A helical minibinder for sporulation protein YqfC

The target is YqfC, a small sporulation protein from bacteria of the family Thermoactinomycetaceae. Its site consists mainly of beta strands and adjoining loops, where hydrophobic side chains lie among polar and charged ones.

Target sequence: MRKMSSKLRKRAFQWLDLPSDVTSDVPRIQMIGSHQIAVENYREVTHFSDGELRLRLSEGSLRITGAQLTIRAIYRDEVWIEGNIHGIEFAK

The binder has 68 residues and meets the site with two helices.

Starting sequence: SDEERKERIRENIRALEHLLAAVRALLSKAQNAPDAGSPEGQRQIRILKRQIAIDKQMLADLKAELAQ

Computed backbone of the complex, before any changes:
């Protein structure tokens, strides 16, 4: 049983390499080990199962594969995922 | 400041409500799918319902934090 950890929350406040207005159309992805991933500037969750999450982006889509995936959203247009993350794929 | 804290919490509530709406739409789609009655379809429905419960708890926590 896992809530979004305080480490993930702290990293959300530290993750911007650029001003947020510069990155508003560009998805930003941060992984914390193989168990936590944050995606900023997604547009829509289009698929969710315990082994796959798909996100529509401004251009194309993002496919996250794994096991026991759980979605948590804390800030604005971003989604936080916990679980066993196996892969990330950008697609058109 | 306290007003800045509350506004950030409100932004997070709005984002979470949008996510919750998206997951509810996925649940409705799964419940109406041709394979909804299959073992695989039922597993997908349970996963989505669990995610909705998680989202609702997070929303309740944020609303409680805003009231402080």
């Amino acid at each position: 049983m896992r809530k979004m950890s305080s480490k993930l929350r702290k990293r959300a406040f530290q993750w911007l390499d650029l001003p947020s207005d510069v990155t508003s159309d560009v998805p930003r992805i941060q992984m914390i080990g193989s168990h936590q991933i944050a995606v900023e500037n997604y547009r829509e969750v289009t698929h969710f199962s315990d082994g796959e999450l798909r996100l529509r982006l401004s251009e194309g889509s993002l496919r996250i594969t794994g096991a026991q995936l759980t979605i948590r959203a804390i800030y604005r247009d971003e989604v936080w995922i916990e679980g066993n993350i196996h892969g990330i794929e950008f697609a058109k | 400041s306290d007003e800045e804290r509350k506004e950030r919490i409100r932004e997070n509530i709005r984002a979470l409500e949008h996510l919750l709406a998206a997951v509810r739409a996925l649940l409705s789609k799964a419940q109406n799918a041709p394979d909804a009655g299959s073992p695989e379809g039922q597993r997908q429905i349970r996963i989505l319902k669990r995610q909705i419960a998680i989202d609702k708890q997070m929303l309740a926590d944020l609303k409680a934090e805003l009231a402080q």

All structures and outcomes here are computed rather than measured, with effects on binding inferred from models of the complex and assessments of their interfaces. At the start, the binder's first helix lies against target V45, H47, I71 and I74 through R76, while its second covers target F48 through D50, I71 and R72. Each round makes substitutions in the best design so far, and substitutions always refer to the binder.

Round 1 combines I47Q and I54D on the second helix. I47 rests against target F48, S49 and D50, while I54 only grazes target T70, I71 and R72. Under these substitutions, predicted affinity for the target goes down. The variant cannot be placed reliably, and the starting design stays. Trading two hydrophobic side chains for polar ones may make this face harder to bury, but their effects cannot be separated.

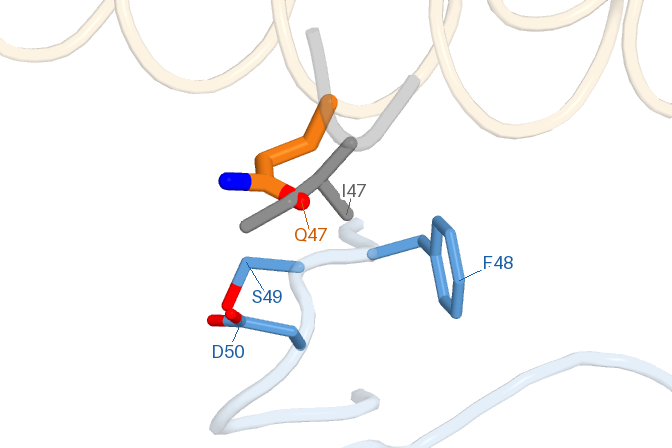
I47Q beside target F48, S49 and D50, with the old side chain in gray, the new one in orange and target residues in blue. Dashes in these pictures mark polar contacts in a single prediction; a bond that most other predictions lack is treated as absent in the text.

Round 2 makes I47K alone, replacing the same isoleucine next to target F48, S49 and D50. It yields a binder that is expected to grip the target less firmly than the starting design. No dependable binding arrangement emerges. Although lysine could in principle pair with target D50, its long, charged side chain may be hard to accommodate here.

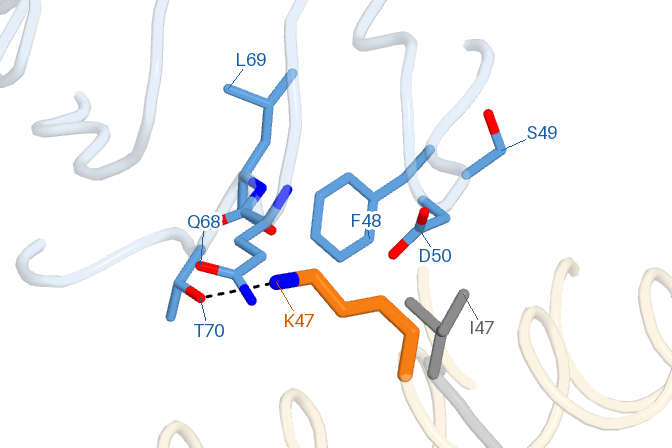
I47K with target F48, S49, D50, Q68, L69 and T70.

Round 3 brings A15L and L16F to the first helix. A15 touches target R76, and L16 has no consistent partner in the starting model. After these substitutions, the binder is predicted to bind more loosely. Its position becomes uncertain, and neither change is kept. Added bulk at either position may stop the helix from seating closely.

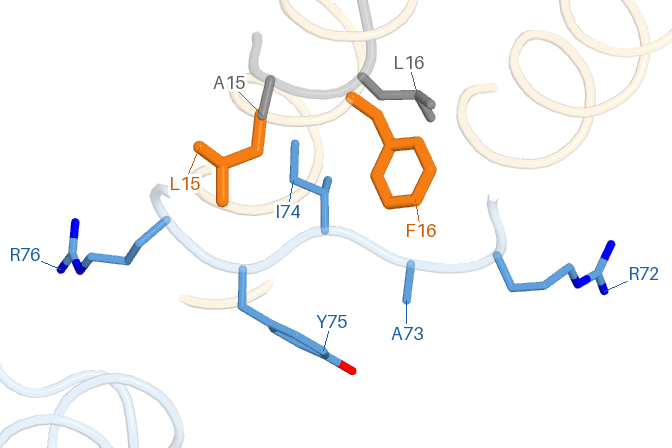
A15L and L16F with target R72, A73, I74, Y75 and R76.

Round 4 pairs Q44I with I47M on the second helix. Q44 hydrogen-bonds to the backbone of target F48 and touches S49, while I47 meets target F48 through D50. Under this pair, computed affinity falls. The new contacts are unresolved. Isoleucine cannot supply the glutamine's hydrogen bond, and methionine is longer than the residue it replaces, so either could contribute.

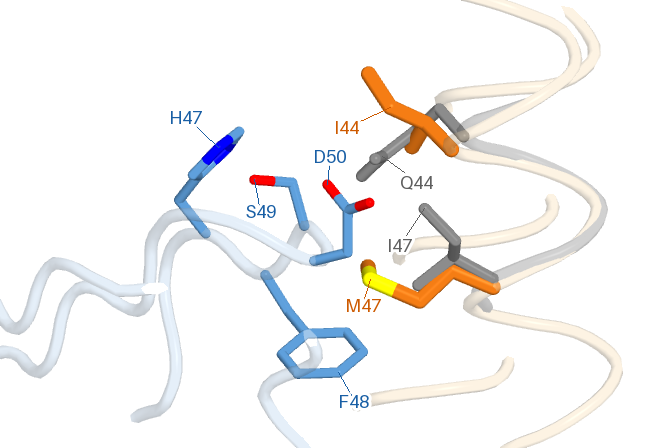
Q44I and I47M, overlaid on the earlier design's pose, with target H47, F48, S49 and D50.

Round 5 introduces L26T in the first helix and D55F in the second. L26 leans on target H47, whereas D55 makes no lasting contact. The pair yields a binder whose modelled grip is weaker than that of the starting design. With no trustworthy placement, there are no contacts to show whether the branched, polar threonine or the bulky phenylalanine is responsible.

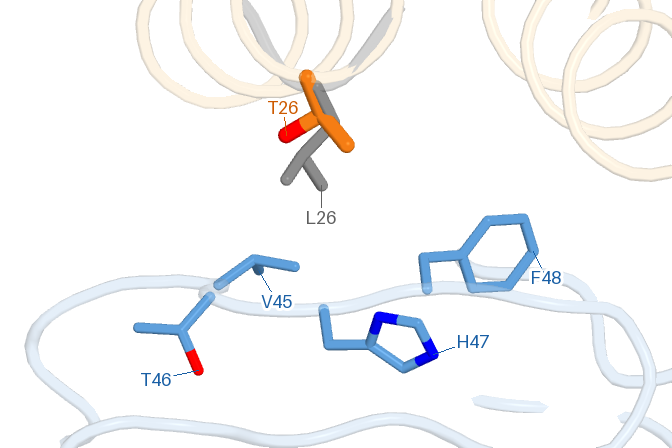
L26T, superimposed on the earlier design's pose, with target V45, T46, H47 and F48.

Round 6 combines L19N and I47W. L19, on the first helix, nestles against target V45 and I71, and I47 adjoins target F48 through D50. After these changes, binding is expected to loosen. The variant has no well-defined orientation, and the start remains the best design so far. Asparagine is plausibly a poor partner for a hydrophobic patch, and tryptophan may be too large, though neither is tested alone.

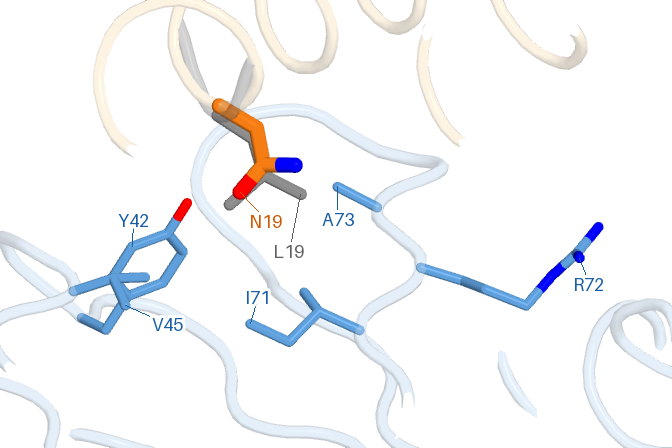
L19N, set on the earlier design's pose, with target Y42, V45, I71, R72 and A73.

Round 7 makes N12T in the first helix, where the asparagine touches target I74 and Y75. Under N12T, predicted affinity holds roughly steady. Threonine keeps the contact with Y75 and gives up I74, which binder A15 now touches. The loss and gain may offset each other, and the substitution is not carried forward.

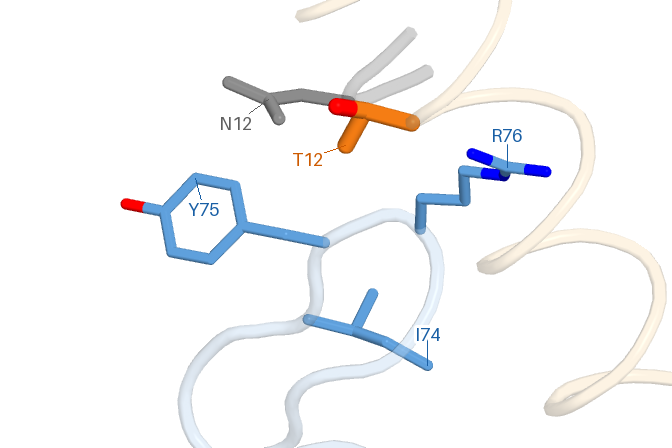
N12T with target I74, Y75 and R76.

Round 8 makes L48N, replacing a second-helix leucine that lies against target F48. It yields a binder predicted to hold the target less firmly than the starting design. The complex can no longer be modelled with confidence. The likely reason is that a small polar amide cannot replace leucine's hydrophobic surface beside a phenylalanine, and L48 stays.

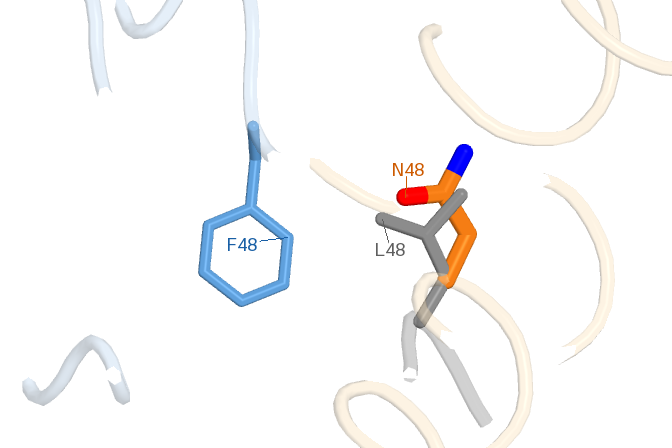
Binder L48N beside target F48.

Round 9 makes A22V at a first-helix position with no regular target contact. After A22V, the binder is predicted to bind tighter, and this variant becomes the best design so far. The valine just reaches target V45. It may fill a little space beside that hydrophobic residue, although so light a contact explains the gain only in part.

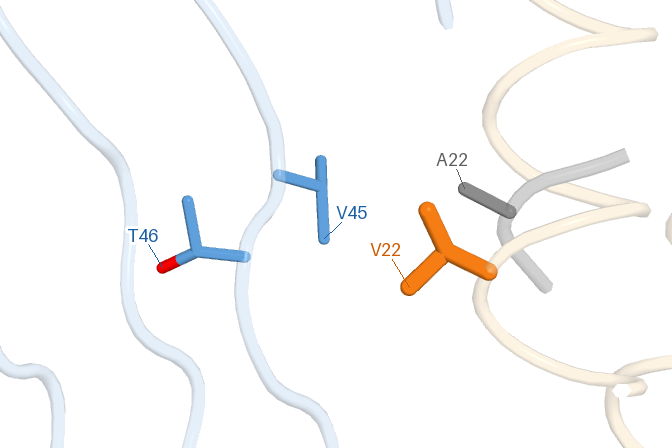
A22V with target V45 and T46.

Round 10 adds H18N and I47A to the design carrying V22. Here H18, on the first helix, touches target E44, and I47 touches target F48 and D50. Under these substitutions, computed affinity goes up sharply, and both are carried forward. N18 has no persistent partner, while A47 retains only the contact with D50. Fewer contacts do not in themselves explain a gain. Alanine may let the helix settle more comfortably, which would fit the poorer results of every variant with a long replacement at 47, but this round alone cannot assign the credit.

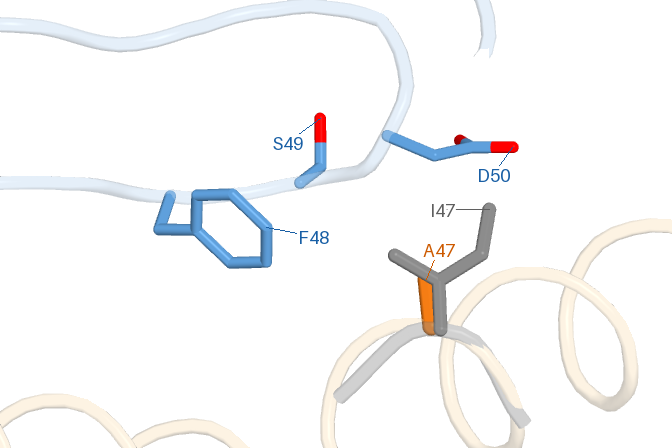
I47A with target F48, S49 and D50.

Round 11 makes L16V in the first helix. In the best design so far, L16 now rests on target I74. The substitution yields a binder expected to grip the target far less firmly, and it is dropped. Valine loses I74 and the binder shifts. Binder V22 now meets target I74, binder Q44 hydrogen-bonds to target H47, and binder A47 touches target S49. Meanwhile binder E11 loses its packing and salt bridge with target R76, and binder N12 leaves target Y75. Leucine's reach and shape seem to hold this helix in register, and the new contacts apparently do not compensate.

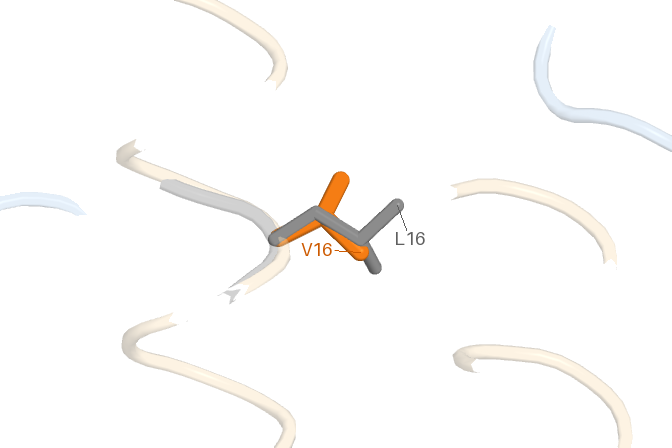
L16V, with the old binder overlaid on the new pose and no target residue near enough to draw.

Round 12 makes E65D near the end of the second helix, where the glutamate does not engage the target. After E65D, the binder is predicted to bind much as before. Aspartate also finds no partner, so shortening this side chain while keeping its charge probably matters little. The best design so far keeps E65.

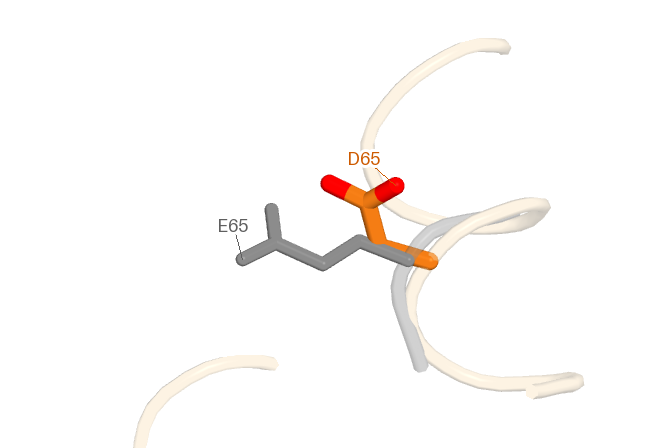
E65D, with no target residue close enough to show.

Round 13 makes N18H, restoring histidine where asparagine has no stable contact. Under N18H, modelled affinity stays about level, and N18 is retained. Histidine touches target E44 and hydrogen-bonds to it, but this may merely replace bonds to water. Because the reversal costs nothing evident, the large gain in round 10 can be traced mainly to I47A.

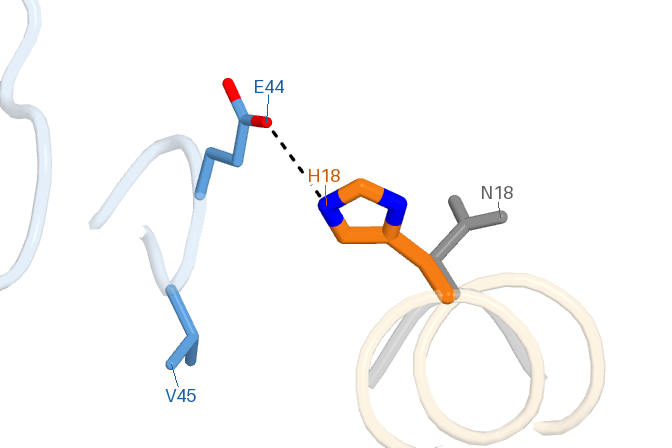
N18H with target E44 and V45.

Round 14 combines E11P and Q51M. E11, on the first helix, lies against target R76 and forms a salt bridge with it. Q51, on the second, contacts target F48 and I71 and hydrogen-bonds to the I71 backbone. The pair yields a binder with a far weaker predicted grip than the best design so far, and is set aside. No convincing bound structure emerges. Proline removes the charge and may distort the helix, while methionine cannot reproduce the amide's hydrogen bond. Either or both could account for the loss.

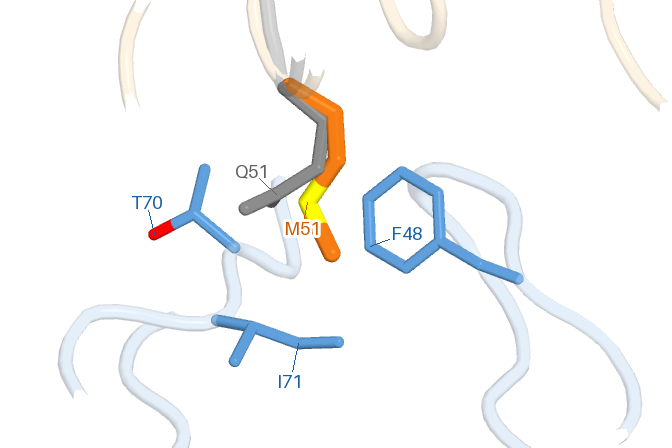
Q51M, overlaid on the earlier design's pose, with target F48, T70 and I71.

Round 15 pairs R43N with L48W on the second helix. R43 brushes target D50, and L48 sits against target F48. After these substitutions, the binder is expected to bind much more loosely, so neither is kept. Its placement is again uncertain. Together with L48N, the result suggests that position 48 needs a hydrophobic side chain of moderate size, though losing the arginine near D50 may also count.

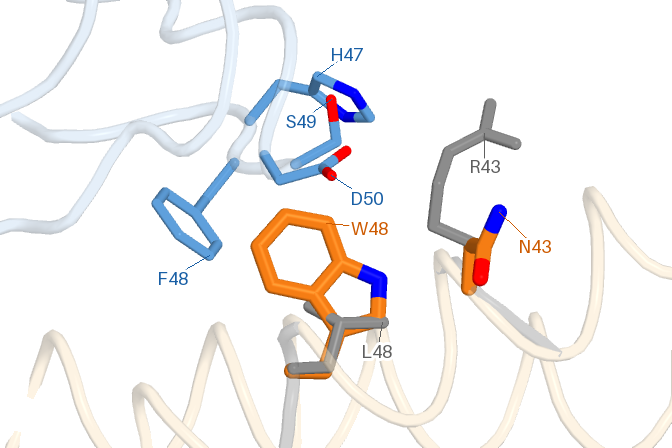
R43N and L48W, superimposed on the earlier design's pose, with target H47, F48, S49 and D50.

Round 16 makes M58I in the second helix, where methionine lies along target R72 and A73. Under M58I, predicted affinity declines, and M58 stays. Isoleucine only skims the same residues, probably because its shorter, branched side chain lacks methionine's flexible reach.

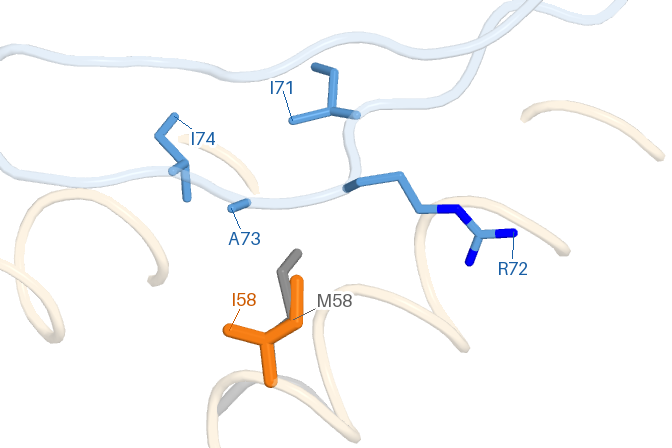
M58I with target I71, R72, A73 and I74.

Round 17 combines L26S and E65D. L26 now contacts target H47 and F48, while E65 remains unengaged. The pair yields a binder predicted to grip the target far more firmly than the best design so far, and both are kept. S26 hydrogen-bonds to the backbone of target F48. Along the same helix, binder N18 gains a hydrogen bond to the backbone of target V45, and binder V22 settles against target V45 and T46. On the other helix, binder I54 loses target T70. Since E65D alone changed little, L26S is the probable cause, with the small serine perhaps letting the helix approach the strand. Threonine also has a hydroxyl, but it is bulkier and was tested only alongside D55F in the starting design.

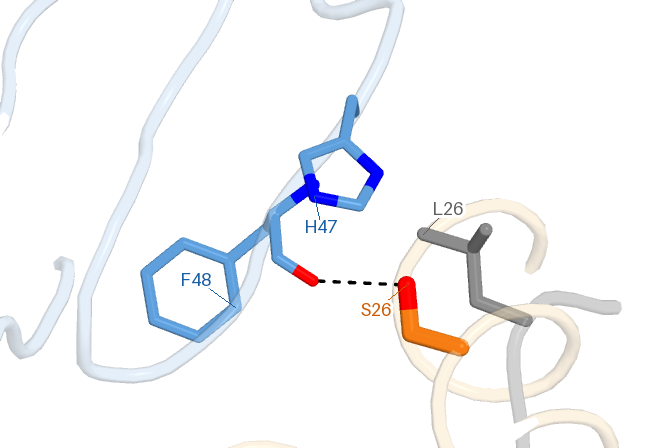
L26S with target H47 and F48.

The best design of the series is that of round 17. It carries H18N, A22V, L26S, I47A and E65D, has a confidently modelled interface, and ranks far above the start in predicted binding.

Final sequence: SDEERKERIRENIRALENLLAVVRASLSKAQNAPDAGSPEGQRQIRALKRQIAIDKQMLADLKADLAQ

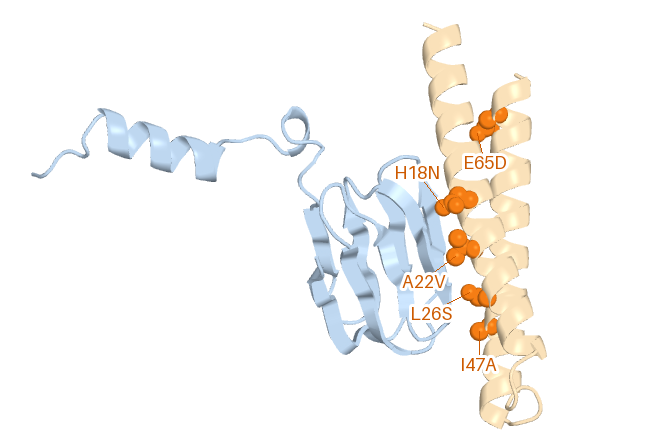
The whole final complex, with the target in pale blue, the binder in pale orange and side chains that differ from the start as orange spheres.

Against this target, the predictions favor aliphatic side chains of moderate size over the hydrophobic residues of the strands. Binder L16 covers target I74, binder L19 covers target V45, I71 and I74, binder V22 meets target V45 through H47, and binder V23 and L48 meet target F48. Polar side chains that reach the target's backbone complete the fit, with binder N18, S26, Q51 and N12 bonding to target V45, F48, I71 and R76, respectively. Binder E11 adds a salt bridge to target R76. Several of these roles rest on the modelled structure or on paired substitutions, and positions 12 and 18 each tolerated an alternative in earlier designs.

The predictions most strongly favor small residues beside the target's H47 to D50 stretch, namely serine at binder position 26 and alanine at 47. They disfavor long side chains at 47, shorter branched replacements for L16 or M58, and a polar residue in place of L48. Less certainly, they also disfavor aromatic bulk at binder positions 16 and 48, a polar residue at 19, and replacing E11 and Q51 with residues that cannot make their polar contacts.